# Mutating a minibinder against a BclA C-terminal domain-containing protein

The target is a BclA C-terminal domain-containing protein from Caloramator, possibly a single domain of it.

Target sequence: MTCNKCMGDNYFDWCFKWLCKEEEIENGNGNGQVPTCDAGYIYRLEGSDFVDFDEGSAIEFQGAVLRGGIGFQASSPTDITISSPGLYKVTFYLNCQSRSIVGLQLVVNNTPQPVLPQYTYKNNAASQFIYGQALIEITAPNTILRIFVLKDVTLDKTQQNEPQSVNASVLIKKVCQS

Starting binder sequence: DLVGKKVNLQVRRKDGTREAYAAEILSIDGNVVTFRLAAARAKSIKYEATAEFEVDGELFEAEATVEFRGDIATVRAN

Backbone model:
Amino acid sequence: MTCNKCMGDNYFDWCFKWLCKEEEIENGNGNGQVPTCDAGYIYRLEGSDFVDFDEGSAIEFQGAVLRGGIGFQASSPTDITISSPGLYKVTFYLNCQSRSIVGLQLVVNNTPQPVLPQYTYKNNAASQFIYGQALIEITAPNTILRIFVLKDVTLDKTQQNEPQSVNASVLIKKVCQS
Amino acid sequence: DLVGKKVNLQVRRKDGTREAYAAEILSIDGNVVTFRLAAARAKSIKYEATAEFEVDGELFEAEATVEFRGDIATVRAN
């Protein structure tokens, strides 16, 4: 039994079932389809109100679909984690209500890097989306990618009687090993 | 005690796909934890997966039946 926390002062039936599960051994029986793919789709949906992100902050996301070494946790909503070095294709979209400027920023060894001009993107007018793509070389493990705000961003909201839709997203895929 | 806490709910399918959701714990009833999601799924779906979340520094992980209906996720540990 590896689940001692359920035996303390605060016993829960779900704690026993959730914490005491043995690690399962995956069957990697020679299929070349075992995950070697590092890819992620990280997104934010429109809410009922406009959402603002100030200069110097980064876009916050709400959910993700992930494979391999791409990570996202809602507790760190600006941070897309890239576990391994390599060349990555990044595509992103923002549905802006504001005239905005953003950049693809790396955080390397917990140090935010400057956003370079070739990774800086803007719309030409308010109420236009920003679409960008780039190849980015990642040279250190556990690098963080963020969409950094260089000029205030206001993201669009869901109009009355419309379904929610994406107002910010990032698609990332490792295209070459380091 | 845990109801109302915001968590990152992660769901891992057998093919290695992981889904992450910004969520809030709504209720805990036996082996069932119910979450409100910040981003609703457009389509109801039910499937088997490994579910996990961390609250107050503790990681909770189980094989579960996960059901999504709108902005509600119901996770029943097997």
């Amino acid at each position: 039994m590896t689940c001692n926390k359920c035996m303390g002062d605060n016993y829960f039936d779900w704690c026993f079932k959730w914490l005491c599960k043995e690690e399962e051994i995956e069957n990697g029986n020679g299929n070349g389809q075992v995950p070697t793919c590092d890819a992620g789709y990280i997104y934010r949906l429109e809410g009922s109100d406009f959402v603002d992100f100030d200069e110097g902050s980064a876009i916050e996301f709400q959910g993700a679909v992930l494979r391999g070494g791409i990570g996202f946790q809602a507790s760190s909503p600006t941070d897309i984690t890239i576990s391994s070095p390599g060349l990555y294709k990044v595509t992103f979209y923002l549905n802006c209500q504001s005239r905005s400027i953003v950049g693809l920023q790396l955080v390397v060894n917990n140090t935010p890097q400057p956003v370079l001009p070739q990774y800086t993107y803007k719309n030409n007018a308010a109420s236009q989306f920003i679409y960008g793509q780039a190849l980015i070389e990642i040279t250190a493990p556990n690098t963080i990618l963020r969409i950094f705000v260089l000029k205030d961003v206001t993201l669009d909201k869901t109009q009355q009687n419309e379904p929610q839709s994406v107002n910010a997203s990032v698609l990332i895929k490792k295209v070459c090993q380091s | 005690d845990l109801v109302g806490k915001k968590v990152n709910l992660q769901v891992r399918r057998k093919d290695g796909t992981r889904e992450a959701y910004a969520a809030e714990i709504l209720s805990i009833d036996g082996n069932v934890v119910t979450f409100r999601l910040a981003a609703a799924r457009a389509k109801s779906i039910k499937y088997e997966a490994t579910a996990e979340f961390e609250v107050d520094g503790e990681l909770f992980e189980a094989e579960a039946t996960v059901e999504f209906r709108g902005d509600i996720a119901t996770v029943r540990a097997n």

All structures and changes in binding described here come from computation, not from measurement.

Round 1. The Asp15His + Glu52Lys variant's predicted engagement with the target fades relative to the starting design. The binder's loop residue Asp15 only grazes target Arg67, and Glu52 in strand 4 has no lasting contact. Both mutations remove negative charge, which may be unhelpful near an arginine, but the variant cannot be placed reliably on the target. The starting design remains the current lead.

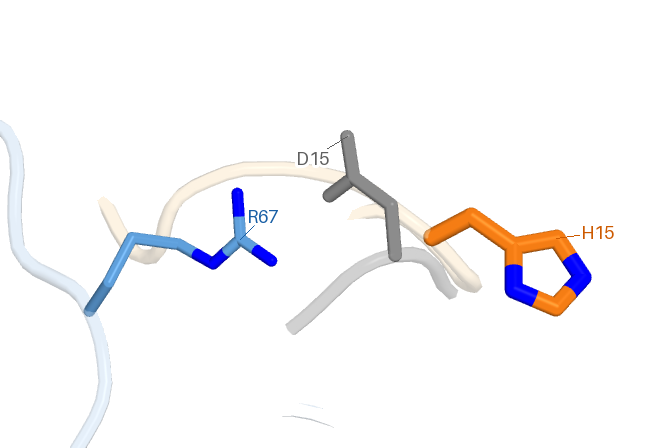
Asp15His beside target Arg67, with the variant overlaid on the earlier pose, the old side chain in gray, the new one in orange and the target in blue. Here and below, any dashes link polar atoms that lie close in one sampled model; the description keeps to bonds found in a majority of the models.

Round 2. Ala20Gly + Ile28Val + Phe53Ala weakens predicted binding. In the current lead, Ala20 in strand 2 pairs its backbone with target Ala64, while Ile28 and Phe53 rest against target Trp14 and Trp18, respectively. No dependable pose emerges for the variant. All three side chains shrink, so lost hydrophobic packing is a plausible cause, and glycine may also loosen the strand.

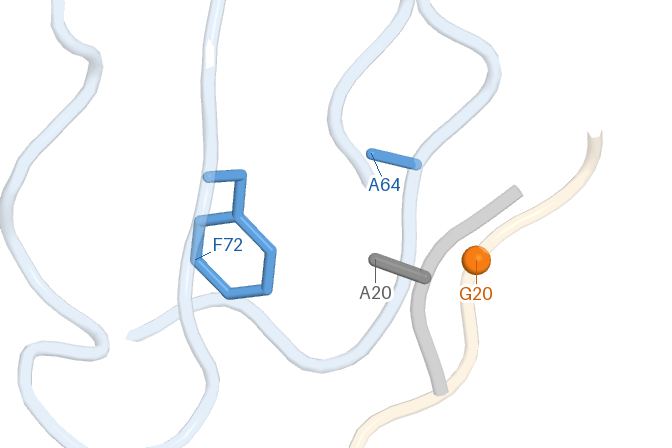
Ala20Gly with target Ala64 and Phe72.

Round 3. Given Gln10Arg + Asn31Asp, modelled binding drops. The binder's Gln10, in strand 1, hydrogen-bonds to the backbone of target Phe72, and its loop residue Asn31 lies against target Lys17. A longer arginine might spoil that hydrogen bond, whereas aspartate ought to suit a neighboring lysine. With the variant's position uncertain, neither mutation can be blamed individually.

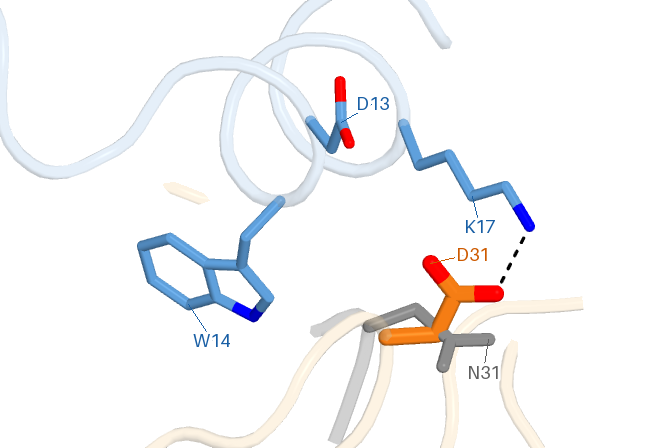
Asn31Asp with target Asp13, Trp14 and Lys17.

Round 4. The expected effect of Asn8His + Ala20Met + Glu61Phe + Glu63Asp is to reduce binding. Binder Asn8 touches target Gln73 and Ala74 and hydrogen-bonds to the latter's backbone. Binder Ala20 and Glu61 make backbone pairs with target Ala64 and Trp18, while Glu63 has no regular partner. Bulkier side chains may crowd these close approaches, though there is no trustworthy pose to confirm it.

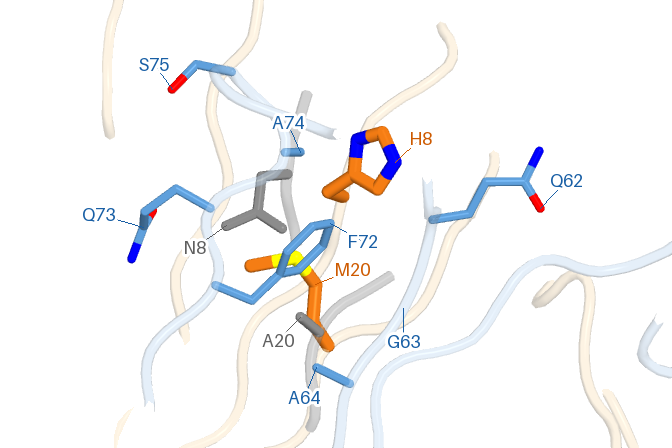
Ala20Met and Asn8His near target Gln62 to Ala64 and Phe72 to Ser75.

Round 5. With Ala22Gln + Glu58Asn + Phe60Leu + Ala62Leu, the binder is predicted to bind worse. Its Ala22 pairs with target Gln62, and Glu58 makes no consistent contact. In strand 5, Phe60 covers target Trp14, Trp18 and Leu19, and binder Ala62 also meets Trp18. The variant finds no clear placement, perhaps because losing a ring and enlarging an alanine reshapes the surface that receives Trp18.

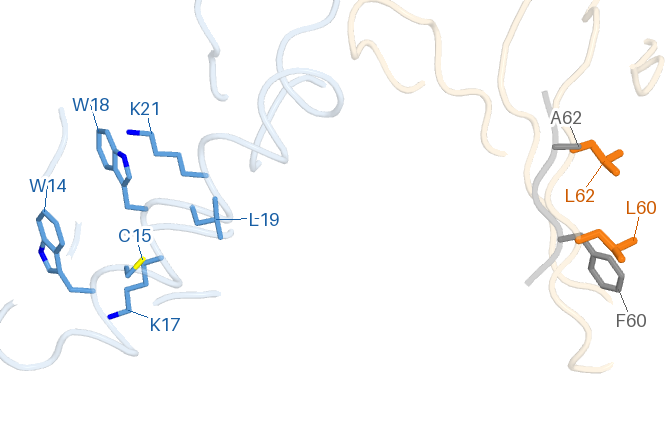
Phe60Leu and Ala62Leu among target residues including Trp14, Trp18 and Leu19.

Round 6. The Asn31Asp + Glu52Ser + Val75Ala variant's computed engagement with the target intensifies. Asp31 keeps the packing against target Lys17 and adds a salt bridge to it, plus a backbone hydrogen bond to target Trp18. Ala75 in strand 6 still touches Trp18, and Ser52 stays out of the interface. Elsewhere, binder Glu61 gains a salt bridge to target Lys21. The charge pair at Asp31 is an appealing explanation and casts suspicion on Gln10Arg in round 3, although neither mutation is tested alone. This variant becomes the current lead.

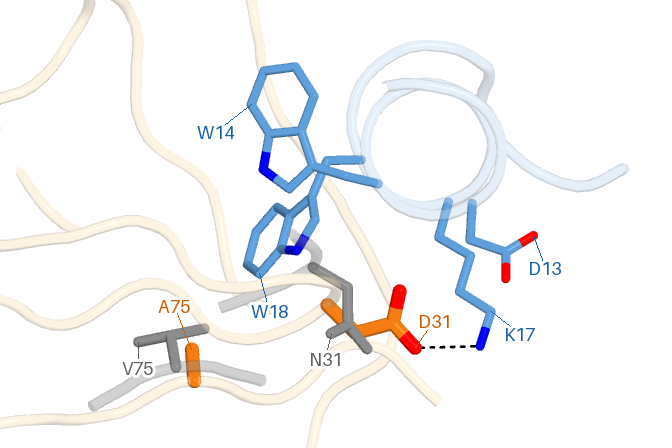
Asn31Asp and Val75Ala with target Asp13, Trp14, Lys17 and Trp18.

Round 7. Glu19Leu + Ile28Val + Ala40Ser + Phe60Tyr improves predicted binding. Where Glu19 in strand 2 hardly reaches target Val65, leucine settles against it, a natural match of nonpolar side chains. Ser40, in a loop, adds a hydrogen bond to target Gln164. Binder Leu2, Val28 and Tyr60 now meet target Phe16 in place of Trp14, and Tyr60 retains the contacts with Trp18 and Leu19. Any of these changes could contribute, and all four mutations carry forward.

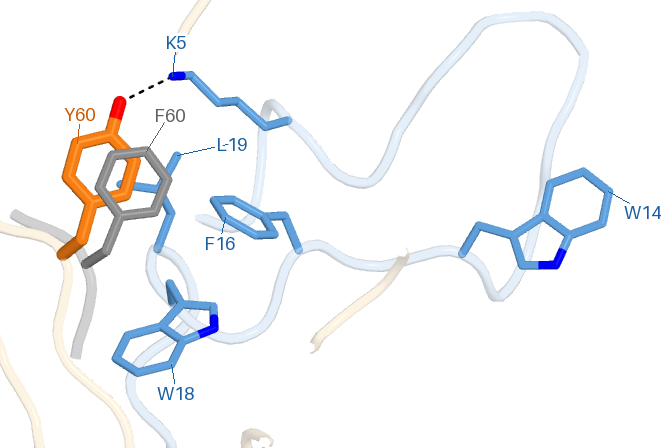
Phe60Tyr with target Lys5, Trp14, Phe16, Trp18 and Leu19.

Round 8. Given Ala22Val + Ala42Lys, modelled binding drops. Val22 preserves the backbone pairing with target Gln62 and extends its packing to Phe72 and Ala74, while Lys42, at a previously detached loop position, just brushes target Pro163. However, binder Asn8 loses its hydrogen bond to target Ala74. Valine and asparagine may compete for room there, but the contacts do not settle the cause. The current lead stands.

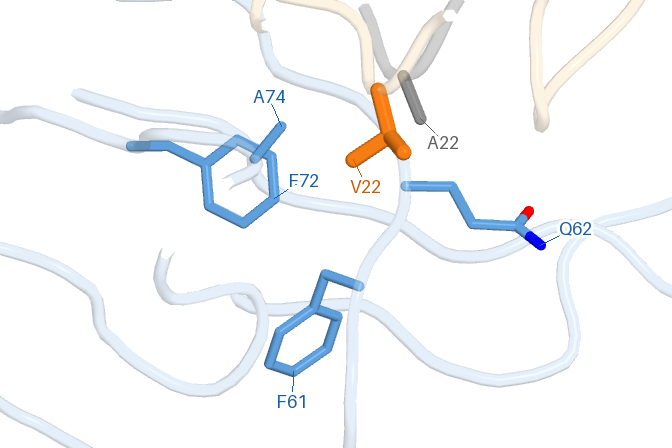
Ala22Val with target Phe61, Gln62, Phe72 and Ala74.

Round 9. What Asp1Ser + Ala20Val + Tyr60Thr does to predicted binding is reduce it. Binder position 1 stays clear of the target, and Val20 adds packing against target Phe72. Thr60, however, keeps none of the tyrosine's contacts with target Phe16, Trp18 and Leu19. The binder shifts, its Leu2 and Val28 leave Phe16, and its Gln10 loses the hydrogen bond to Phe72. Removing the ring probably outweighs whatever valine offers.

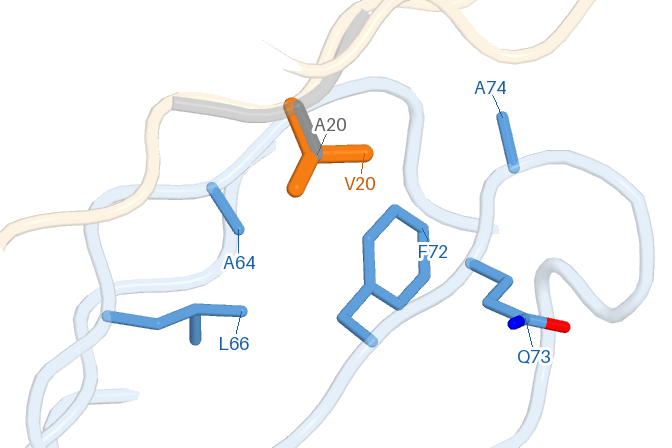
Ala20Val near target Ala64, Leu66 and Phe72, with the old binder overlaid on the new pose.

Round 10. With Arg18Pro + Leu19Phe + Tyr21Lys + Ala77Gln, the binder is expected to bind far worse. Its Arg18 pairs backbones with target Leu66 and hydrogen-bonds to the main chain of Gly68 and Ile70. Proline has neither a backbone NH nor arginine's side-chain donors, so it plausibly disrupts strand 2. The other mutations alter Leu19 against target Val65, the lightly engaged Tyr21, and Ala77 against target Lys17 and Trp18. No credible pose remains to separate their effects.

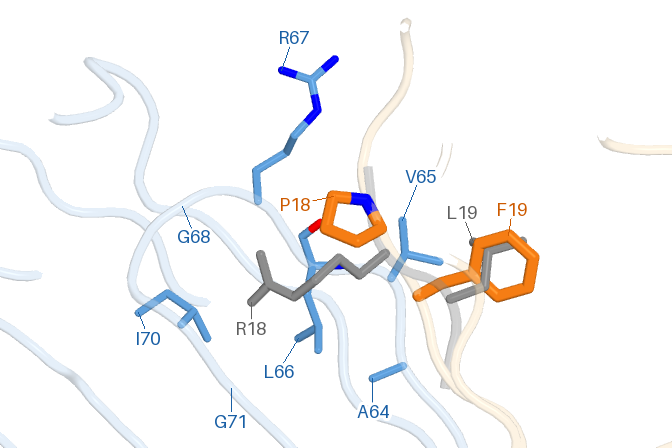
Arg18Pro and Leu19Phe overlaid on the earlier pose, beside target Ala64 to Gly68, Ile70 and Gly71.

Round 11. The Asp15Gly + Asp31Tyr + Ala75Gly variant's predicted engagement fades sharply. In the current lead, Asp15 and Asp31 form salt bridges with target Arg67 and Lys17, and Ala75 touches target Trp18. The variant has no well-defined placement, but chemistry suggests why it suffers: both negative charges disappear, along with the methyl group that meets the tryptophan.

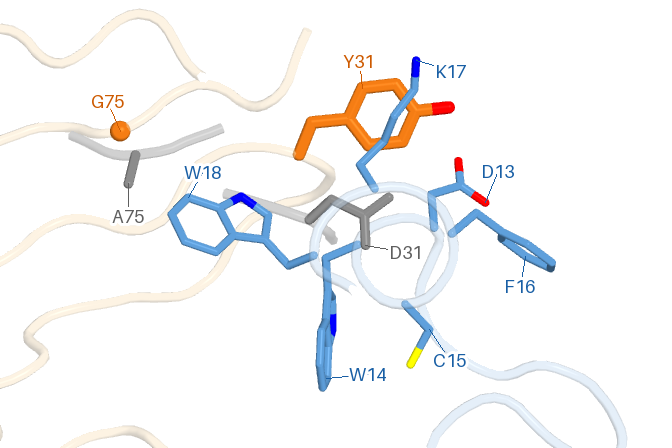
Asp31Tyr and Ala75Gly beside the target stretch from Asp13 to Trp18.

Round 12. Ala22Gln + Val33Phe + Tyr60Met weakens computed binding. Gln22 keeps the backbone bond to target Gln62 but loses the packing. Phe33 in strand 3 reaches target Trp14 as well as Trp18, while binder Met60, Leu2 and Val28 trade target Phe16 for Trp14. Binder Asp31 also loses its hydrogen bond to the backbone of target Lys17. This reverses the switch seen in round 7, suggesting that the arrangement around Phe16 is preferable.

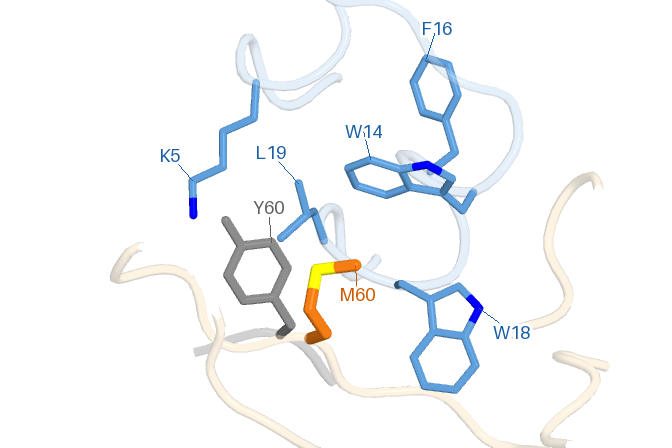
Tyr60Met with target Lys5, Trp14, Phe16, Trp18 and Leu19.

Round 13. Given Asn8Ser + Ala20Val + Arg41Tyr, predicted binding rises. The smaller Ser8 maintains the hydrogen bond to target Ala74, and Val20 again adds packing against target Phe72 while pairing with Ala64. In a binder loop, Tyr41 lies against target Tyr43 and Leu45, where arginine has no stable contact. Binder Gln10 loses its hydrogen bond, as in round 9, but with Tyr60 present the added nonpolar contact seems to compensate. This variant becomes the current lead.

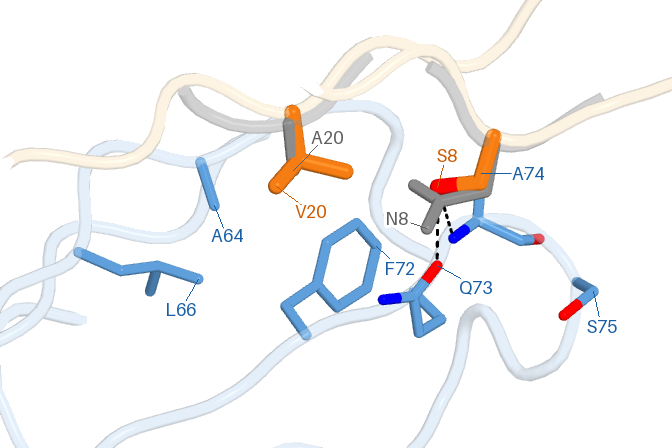
Ala20Val and Asn8Ser with target Ala64, Leu66 and Phe72 to Ser75.

Round 14. The modelled effect of Leu2Trp + Ala22Val + Glu58Ile is to improve binding. Trp2 offers a broader surface to target Phe16, and Val22 again reaches target Phe72 and Ala74. Unlike in round 8, binder position 8 keeps its hydrogen bond, possibly because serine leaves more room. Strand 5 also changes partners: position 58 moves from target Leu19 to Cys20, binder Leu59 pairs backbones with target Lys21, and binder Glu61 pairs with target Leu19 instead of Trp18. All three mutations are kept.

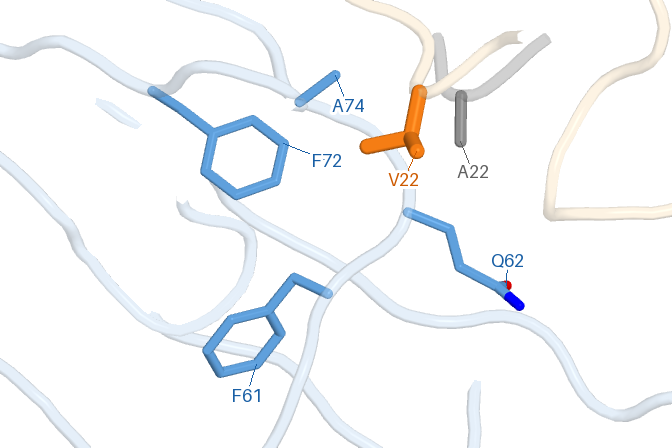
Ala22Val beside target Phe61, Gln62, Phe72 and Ala74.

Round 15. With Lys6Ile + Ala42Lys, the binder is predicted to bind better. Ile6 in strand 1 only skims target Ala74, giving up the lysine's packing and hydrogen bond, and Lys42 loses the alanine's backbone bond to target Gln164. In exchange, binder Ala38 bonds to Gln164 and Ser8 touches target Gln73. These contacts do not readily explain the gain, though isoleucine's preference for strands might help. The variant takes over as the current lead.

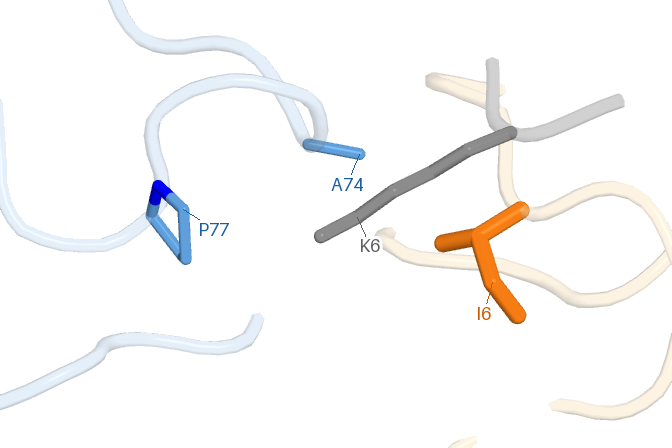
Lys6Ile with target Ala74 and Pro77.

Round 16. The Ala39Gly + Tyr60Asn + Glu61Gln + Ala75Pro variant's expected engagement fades greatly. Binder Ala39 and Glu61 have only glancing contacts to lose. Asn60, however, gives up the packing against target Phe16 and Trp18, and Pro75 also loses Trp18. The binder moves, and its Trp2 leaves Phe16. The likeliest reading is that removing the ring and putting proline into strand 6 dismantles the site for these two target aromatics.

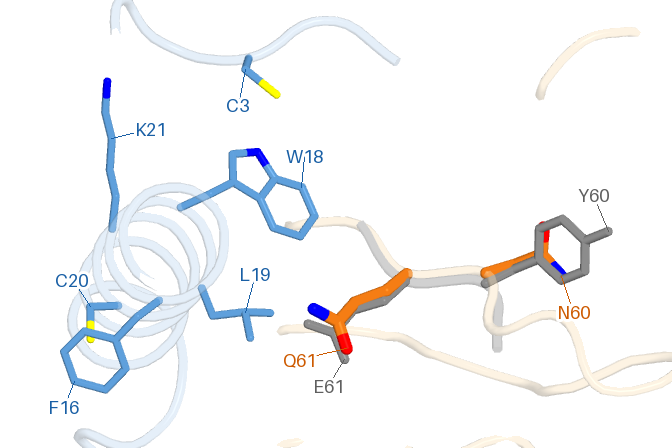
Tyr60Asn and Glu61Gln near target Phe16 and Trp18 to Lys21.

Round 17. Trp2Leu + Glu67Asp + Ala77Pro weakens predicted binding. Leu2 scarcely reaches target Phe16, which supports the value of the larger tryptophan, while binder position 67 remains outside the interface. Pro77 keeps the contact with target Trp18 but loses Lys17, and binder Asp31 no longer bonds to that lysine's backbone. Reduced packing or a distorted strand 6 could each account for the decline, and the mutations are dropped.

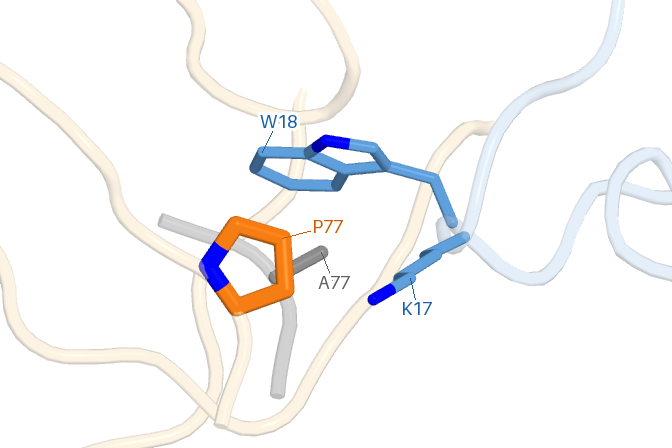
Ala77Pro with target Lys17 and Trp18.

The best design is the one from round 15, which accumulates the mutations of rounds 6, 7, 13, 14 and 15. It has a confidently modelled interface and is predicted to bind far better than the starting design.

Final binder sequence: DWVGKIVSLQVRRKDGTRLVYVAEILSVDGDVVTFRLAASYKKSIKYEATASFEVDGILYEAEATVEFRGDIATARAN

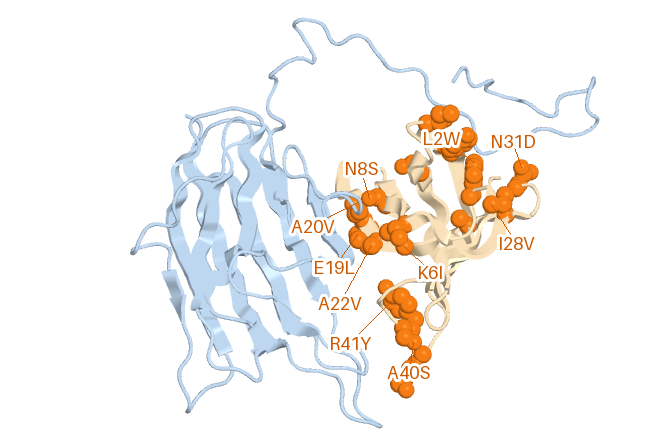
The final complex, with the target in pale blue, the binder in pale orange and side chains that differ from the start as orange spheres.

The predictions favor a binder that holds two parts of this target, although individual preferences are inferences because every round combines mutations. The first part is the target strand from Gln62 to Leu66, which pairs with the backbone of binder positions 18, 20 and 22. Arginine at 18 supplies extra hydrogen bonds, leucine at 19 covers target Val65, and valines at 20 and 22 reach target Phe72. A small hydrogen-bonding serine at binder position 8 appears to suit those valines.

The second part is the target loop bearing Phe16, Lys17 and Trp18. Here the predictions favor large aromatics at binder positions 2 and 60, and aspartate at 31 to pair with the lysine. Target Trp18 rests on a nonpolar binder surface built from Val33, Phe53, Tyr60 and alanines at 51, 62, 64, 75 and 77.

The predictions argue against removing the rings at binder positions 53 and 60, crowding the tryptophan site with larger residues, losing the aspartates at 15 and 31, and placing glycine or proline in the contacting strands. Context matters too: Asn31Asp, Ile28Val, Ala20Val, Ala22Val and Ala42Lys each first appear in a variant predicted to bind worse, yet all belong to the final design.